Replacements in a nanobody against a bacterial MaoC-like domain-containing protein

The target was a bacterial MaoC-like domain-containing protein, with the sequence: MRMEWSRTFTDTEILRFADFSGDRGIHHVKPDAQGRLMAHGLLTATLPTKLGGDLNFIARTMDFEFLRPVYAGEKLACVGLIDEVSAQRKRLRVKFSFTVTNAKNKQVLKGSSSGVIYGCK

The starting nanobody, numbered sequentially along its chain, was: EVQLLESGGGLVQPGGSLRLSCAASGRISDFLYMAWFRQAPGKERELVSEITRNGDTDYADSVKGRFTISRDNSKNTLYLQMNSLKPEDTAVYYCNAVTVENNKLADYWGQGTLVTVSS

A model of the two together, with the target as the first chain:
Amino acid sequence: MRMEWSRTFTDTEILRFADFSGDRGIHHVKPDAQGRLMAHGLLTATLPTKLGGDLNFIARTMDFEFLRPVYAGEKLACVGLIDEVSAQRKRLRVKFSFTVTNAKNKQVLKGSSSGVIYGCK
Amino acid sequence: EVQLLESGGGLVQPGGSLRLSCAASGRISDFLYMAWFRQAPGKERELVSEITRNGDTDYADSVKGRFTISRDNSKNTLYLQMNSLKPEDTAVYYCNAVTVENNKLADYWGQGTLVTVSS
């Protein structure tokens, strides 16, 4: 079971996330020598969590490995896979894995999450 | 789009057995889970049994030890083996499947098959 989501973060979005989160680390608010702002790891993690949100997934665990920096203007593609499903009375227990890649097809984030989906059962 | 068609219902005496089948038009190995529900006259639809994509099963307390859910992925068919049937098992039995389409849950139901347990 495969899910997909893609997006590009802007300088403005990274700066807004720095303000919102309170993480104003210098890489996120001051351009580097190449004029680039670095996205927060957790901003990149919104790609897999958006896929979970589409399923009304309530995460109980999340594991992230941040493999490469992400800069404003880079197109990111997330693939999510549902690895395990187990039924319980009024909910589904779900484990899903994900990978985020950049336009050069390099992995920038990978991980997994376990949680539940409440549904029409 | 998935279509589900139940069969195997009928009239049976108490203590008897029936096997229900649910033929699916899609690949059932791709579904998140499948289930059997039933609805007796004047009652709400209730979950009878379910099986997940990983093969984990669960049963309503009222049918544990008497009913067995199974599937055959090569035939795209879900089964419910019903043993030691009681009059209270009389109901229309529905096949249910849940999958993901366009990143959203999709919920499919069959038309139902009637099971009557009566002397």
């Amino acid at each position: 079971m495969r899910m997909e989501w893609s997006r590009t973060f802007t300088d403005t979005e990274i700066l807004r996330f720095a303000d919102f989160s309170g993480d104003r680390g210098i890489h996120h608010v001051k351009p580097d020598a190449q004029g680039r702002l670095m996205a927060h790891g957790l901003l990149t993690a919104t790609l897999p969590t958006k896929l979970g949100g589409d399923l009304n997934f309530i995460a109980r665990t999340m594991d992230f490995e941040f493999l490469r920096p992400v800069y404003a203007g880079e197109k990111l593609a997330c693939v999510g896979l549902i690895d395990e499903v187990s039924a319980q009375r009024k909910r589904l227990r779900v484990k899903f894995s994900f990978t985020v890649t950049n336009a050069k097809n390099k992995q920038v984030l990978k991980g997994s999450s376990s949680g539940v989906i409440y549904g029409c059962k | 789009e998935v279509q589900l068609l139940e069969s195997g219902g009928g009239l049976v005496q108490p203590g008897g057995s029936l096997r229900l089948s649910c033929a699916a038009s899609g690949r059932i190995s791709d579904f998140l889970y499948m289930a059997w529900f039933r609805q007796a006259p004047g009652k709400e639809r209730e979950l009878v049994s379910e099986i997940t994509r990983n093969g984990d099963t669960d049963y309503a307390d009222s049918v544990k030890g008497r009913f067995t859910i199974s599937r055959d992925n090569s035939k795209n068919t879900l089964y419910l083996q019903m043993n030691s049937l009681k009059p209270e098992d009389t109901a229309v039995y529905y096949c249910n499947a849940v999958t993901v389409e366009n990143n959203k849950l999709a919920d499919y139901w069959g038309q139902g098959t009637l099971v009557t347990v009566s002397s």

All structures and outcomes here were computed predictions, not measurements of binding.

Step 1 made the CDR3 replacements V98I/T99G/V100I. V98 and T99 had only grazed target K121 and M1, respectively, while V100 lay against target M1, M3 and L55. The result was a predicted gain, and the variant became the current lead. I98 met target C120, I100 added target I82, and G99 made no lasting contact. Binder D30 also reached target M1, and binder E50 formed a salt bridge with target K121. The larger isoleucines may have filled nonpolar space better, though no replacement was tested alone.

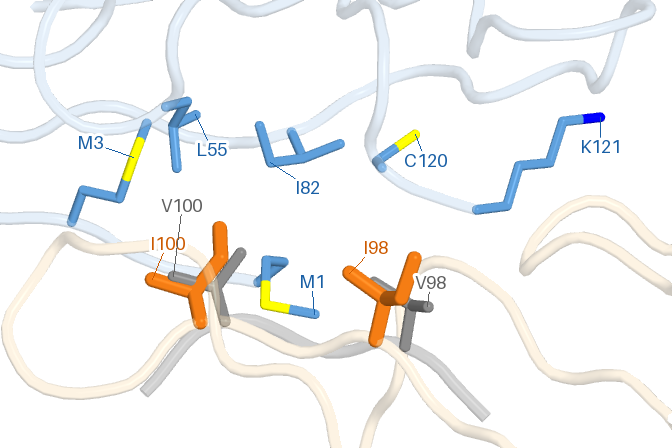
V100I and V98I near target M1, M3, L55, I82, C120 and K121, with old side chains gray, new ones orange and target residues blue. The close-ups each come from a single predicted structure, whose polar contacts are dashed; the description keeps to bonds found in a majority of the models.

Step 2 tried L32G/Y33H in CDR1, where L32 rested on target M1, I82 and V85, and Y33 on target L92 and K121. The pair underperformed the current lead badly in silico, and no reliable complex emerged. Glycine removed a side chain from a hydrophobic patch, a plausible cost, but histidine may have contributed too.

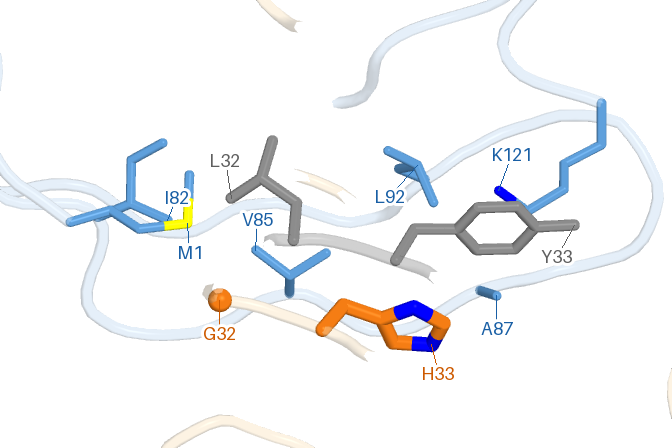
Y33H and L32G beside target M1, I82, V85, L92 and K121.

Step 3 combined T52Y/R53L in CDR2 with L105Y in CDR3. T52 lay along target V85, S86 and A87 and hydrogen-bonded to the V85 backbone. R53 touched target M1 and bonded to the target I82 backbone, while L105 sat against target L55 and I117. A large predicted loss followed, with no dependable placement of the binder. Either tyrosine could have crowded a closely fitted site.

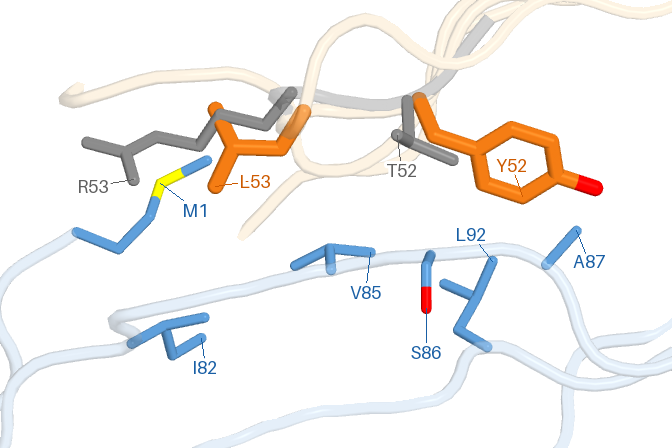
T52Y and R53L with target M1, I82, V85, S86 and A87.

Step 4 introduced E50W/N54I in CDR2. E50 held the salt bridge to target K121, and N54 touched target E84 and hydrogen-bonded to the target V85 backbone. The predicted loss was large, and the binding geometry became uncertain. Neither new side chain could reproduce those polar interactions, which may explain it.

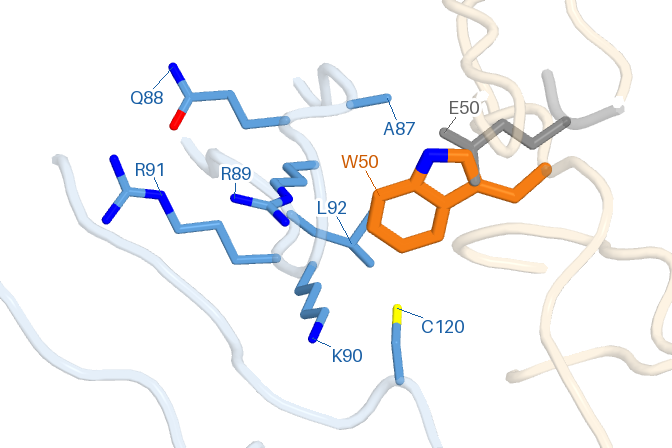
E50W near target A87, Q88, R89, K90 and L92.

Step 5 tested T52H alone, at the threonine bonded to the backbone of the target's V85–A87 strand. It underperformed by a wide margin in silico and gave no credible complex. Histidine can form hydrogen bonds, but its ring probably could not fit as close to the strand as threonine did.

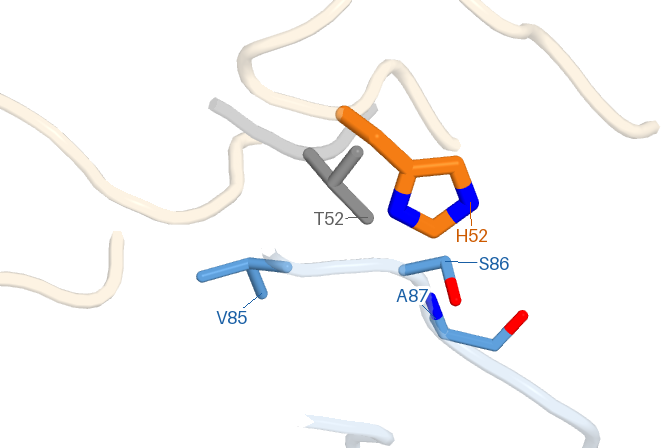
T52H against target V85, S86 and A87.

Step 6 made L105W, replacing the leucine that met target L55 and I117. This brought a large predicted loss and left the binder's position unresolved. Tryptophan is also hydrophobic, so shape or size was the likelier problem.

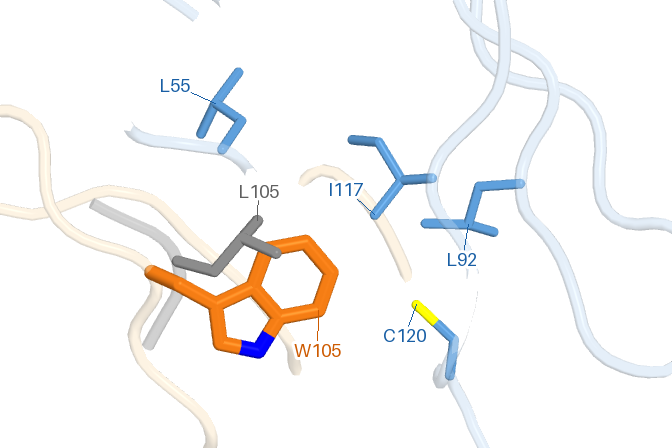
L105W beside target L55, L92, I117 and C120.

Step 7 tried N103H in CDR3. The asparagine touched target M3 and D54 and hydrogen-bonded to the target E4 backbone. The variant fell far below the current lead in silico, without a trustworthy binding arrangement. Bonding to a backbone demands precise geometry, which the ring may not have matched.

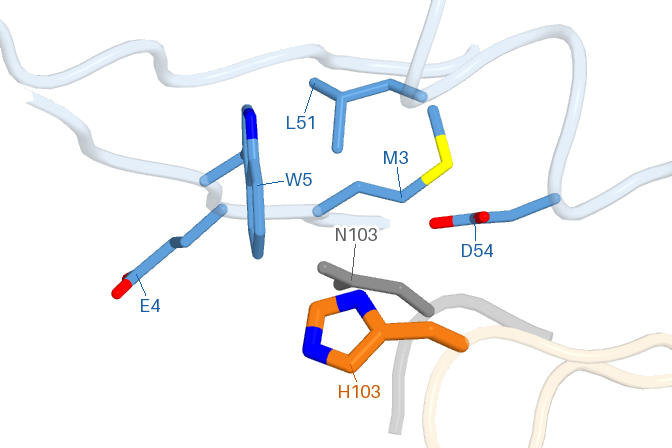
N103H among target M3, E4, W5, L51 and D54.

Step 8 paired Y33S/I100L. Y33 leaned on target L92 and K121, and I100 on target M1, M3, L55 and I82. The prediction was essentially unchanged, so the current lead stayed. S33 only brushed target L92, L100 kept just target M1 and M3, and the contact from binder D30 to target M1 and the R53 backbone bond disappeared. New contacts may have compensated: binder F37 met target K121, and binder D56 touched target S86 and bonded to the target A87 backbone.

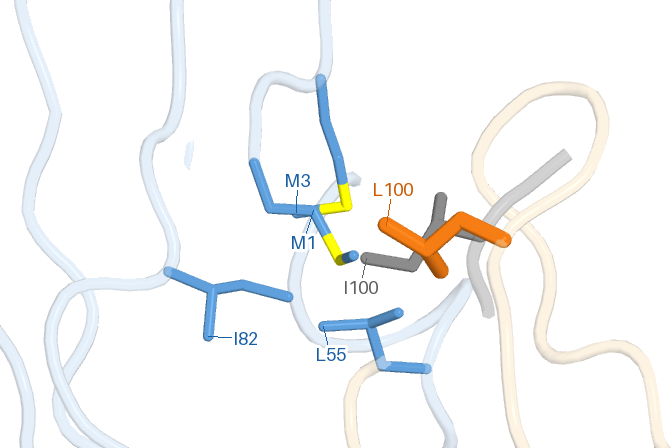
I100L near target M1, M3, L55 and I82.

Step 9 applied T52F/N103Y to the residues that hydrogen-bonded to the backbones of target V85 and E4, respectively. A large predicted loss resulted, and no convincing complex formed. Both compact polar groups had given way to rings, and either change might have been enough.

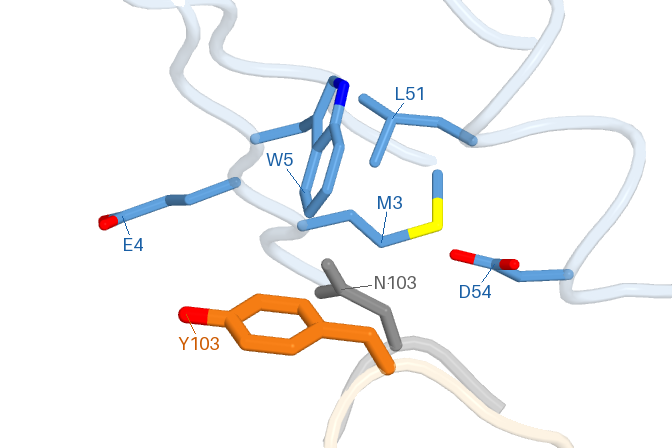
N103Y with target M3, E4, W5, L51 and D54.

Step 10 made N103F alone, again at the contact with target M3, E4 and D54. It too underperformed heavily in silico, with no settled binding mode. Phenylalanine's side chain cannot make the backbone bond. Together with the histidine result, this suggested that a ring suited the site poorly whether polar or not.

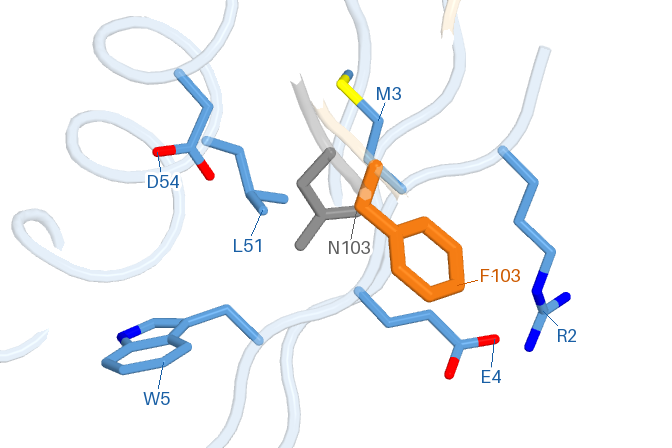
N103F close to target M3, E4, W5, L51 and D54.

Step 11 combined E50W/T52S/L105F. The old residues supplied the salt bridge to target K121, the grip on target V85–A87 and the contact with target L55 and I117, respectively. The outcome was a large predicted loss with no reliable docking. Serine kept a hydroxyl, but its effect could not be separated from those of the two aromatics.

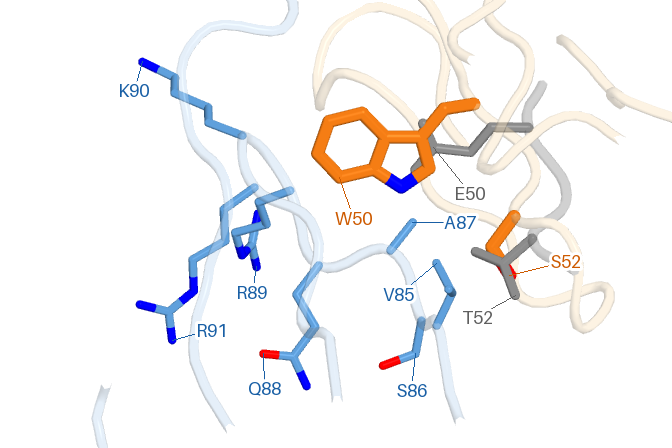
E50W and T52S along target V85, S86, A87, Q88, R89 and K90.

Step 12 tried S29P/I98V/I100V. S29 in CDR1 had no persistent target contact, I98 touched target C120, and I100 covered target M1, M3, L55 and I82. The variant underperformed in silico, and its placement was uncertain. The valines undid part of step 1 and may have loosened the packing, while proline may have altered CDR1.

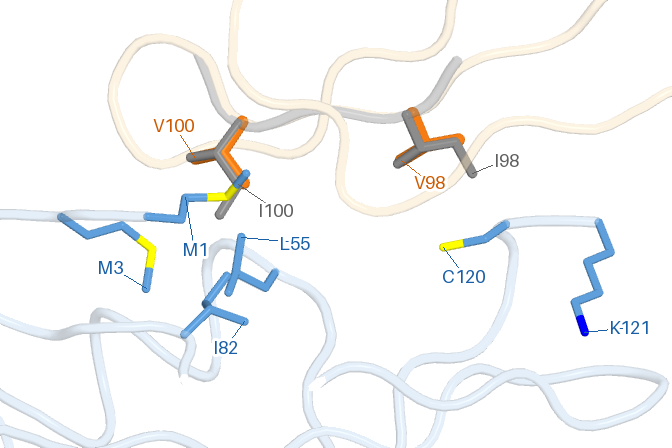
I100V and I98V near target M1, M3, L55, I82, C120 and K121.

Step 13 introduced Y33W/T52M/N103Y, changing the tyrosine on target L92 and K121 and the two residues bonded to the backbones of target V85 and E4. The predicted loss was large, and the model offered no dependable complex. Disrupting those bonds was a likely cause, leaving the effect of W33 unknown.

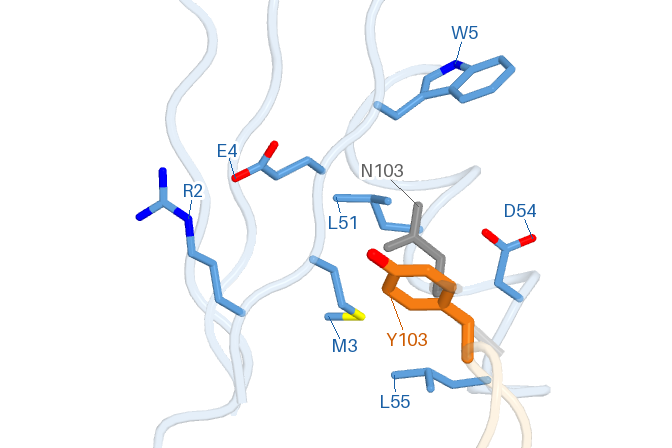
N103Y beside target M3, E4, W5, D54 and L55.

Step 14 made N103G/L105K, at the CDR3 contacts with target M3, E4 and D54 and with target L55 and I117. In silico it underperformed severely, with no clear position on the target. Glycine removed the bonding amide, and lysine brought charge to a nonpolar patch. Either could have been costly.

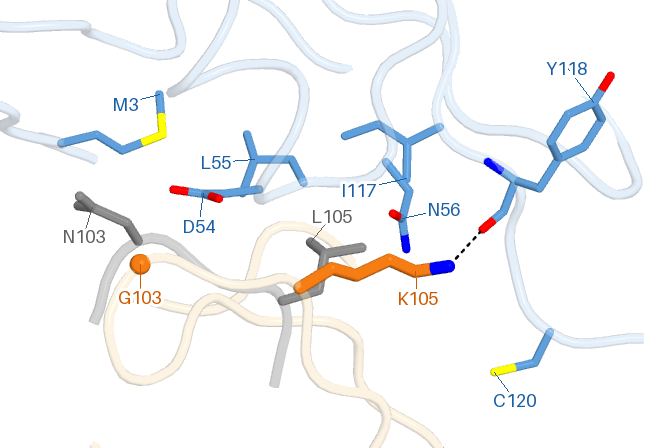
L105K and N103G with target M3, D54, L55, I117 and C120.

Step 15 combined Y33F/N54Q/I98L. Y33 touched target L92 and K121, N54 touched target E84 and bonded to the target V85 backbone, and I98 met target C120. These conservative replacements produced a large predicted loss and no reliable structure for the complex. The longer glutamine may have misplaced the bonding amide, but the contacts did not single out a cause.

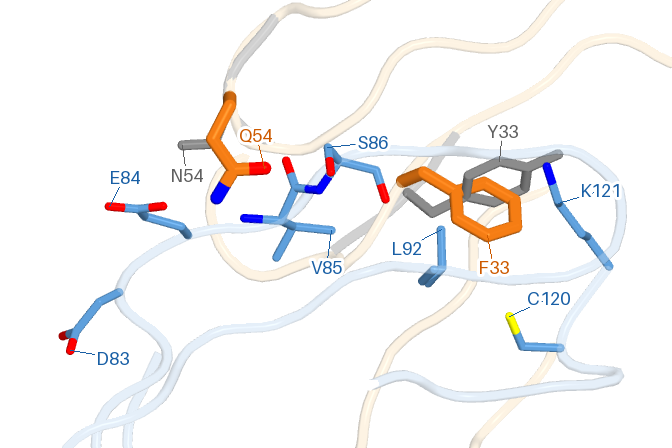
N54Q and Y33F, laid onto the earlier design's pose, near target E84, V85, L92 and K121.

Step 16 tested L105M alone at the contact with target L55 and I117. It was a large predicted loss, and the binding mode was again unresolved. Since both flexible methionine and bulky tryptophan had fared poorly on their own, the site seemed to favor leucine's branched shape over hydrophobicity in general.

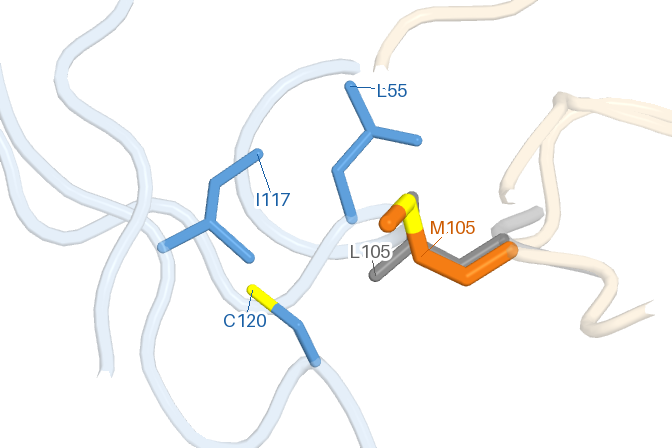
L105M next to target L55, I117 and C120.

Step 17 made R53I, replacing the arginine that touched target M1 and hydrogen-bonded to the target I82 backbone. It outperformed in silico and became the current lead. I53 settled against target V85, while binder D30 lost target M1 and binder I100 lost target I82. A branched nonpolar side chain probably suited this hydrophobic patch better than a long charged one, even without the hydrogen bond.

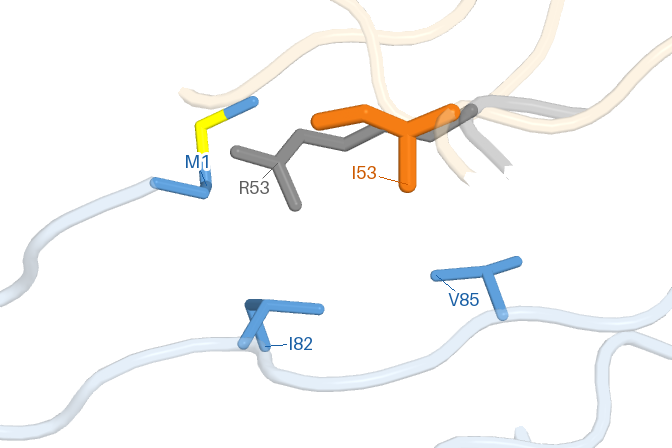
R53I beside target M1, I82 and V85.

Step 18 tried I53F/I98V/D107E. I53 lay on target V85 and I98 on target C120, while D107 in CDR3 had no stable contact. The variant was level with the current lead in silico and was not kept. F53 spread over target I82, E84 and V85, V98 only skimmed target C120, and E107 found no steady partner. Binder Y33 gained packing and a backbone bond at target C120 but left target A87, and binder L32 left target V85. These shifts may have cancelled out.

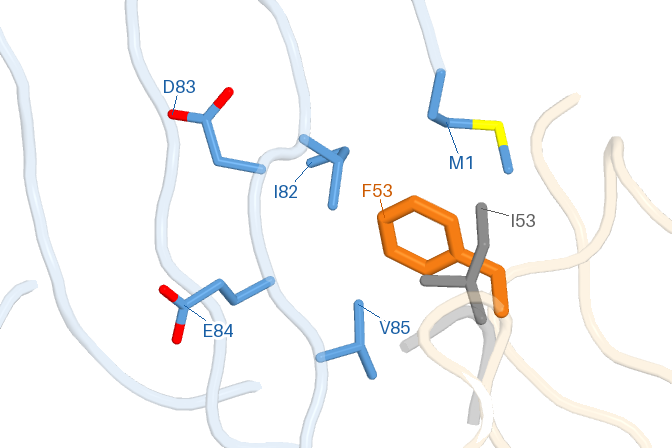
I53F near target M1, I82, E84 and V85.

Step 19 paired D30L/D107E. D30 in CDR1 only brushed target M1, and D107 had no lasting partner. The result was a large predicted gain, and the variant became the current lead. L30 still only grazed target M1, but E107 formed a salt bridge with target K90. Binder Y33 also met target K90, framework L47 met target R89, and binder E50 bonded to the target R89 backbone, while binder L32 lost target V85. Glutamate's extra reach may have helped engage this basic loop. However, E107 had made no such bridge in step 18, so neither replacement could take sole credit.

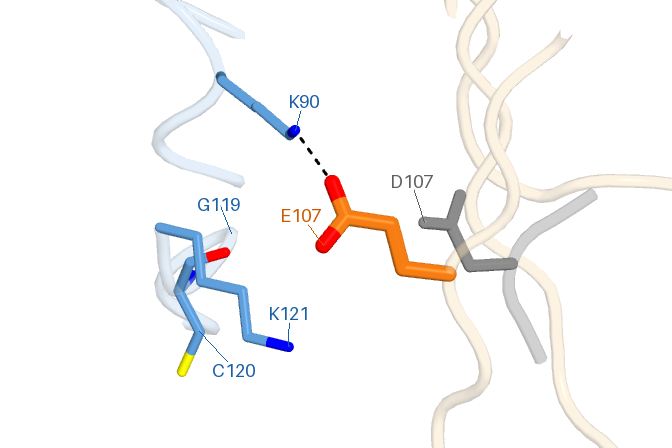
D107E with target K90, G119, C120 and K121.

The step 19 design was the best overall. It carried D30L/R53I/V98I/T99G/V100I/D107E and far outperformed the starting nanobody in silico, although its predicted interface was only moderately certain. Its sequence was: EVQLLESGGGLVQPGGSLRLSCAASGRISLFLYMAWFRQAPGKERELVSEITINGDTDYADSVKGRFTISRDNSKNTLYLQMNSLKPEDTAVYYCNAIGIENNKLAEYWGQGTLVTVSS

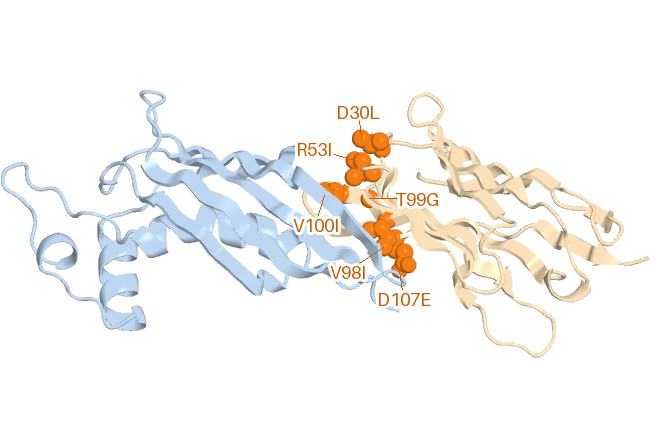
The whole final complex, with the target pale blue, the binder pale orange and side chains that differ from the start as orange spheres.

The predictions favored aliphatic side chains over the target's hydrophobic surface: binder L32 on target M1 and I82, I53 on M1 and V85, I100 on M1 and L55, and L105 on L55 and I117. They favored compact polar residues where the target exposed its backbone, with binder T52 and N54 bonding to target V85 and binder N103 to target E4. At the target's R89–K90 loop, the best design used binder E50 for backbone bonds, E107 for a salt bridge to K90, N96 for a hydrogen bond, and Y33, L47 and I98 for packing.

The clearest things to avoid, each a large predicted loss on its own, were histidine at binder position 52, histidine or phenylalanine at 103, and tryptophan or methionine at 105. Changes at binder positions 32, 50 and 54 also accompanied large predicted losses, but only in combinations, so the case for preserving those residues was less direct.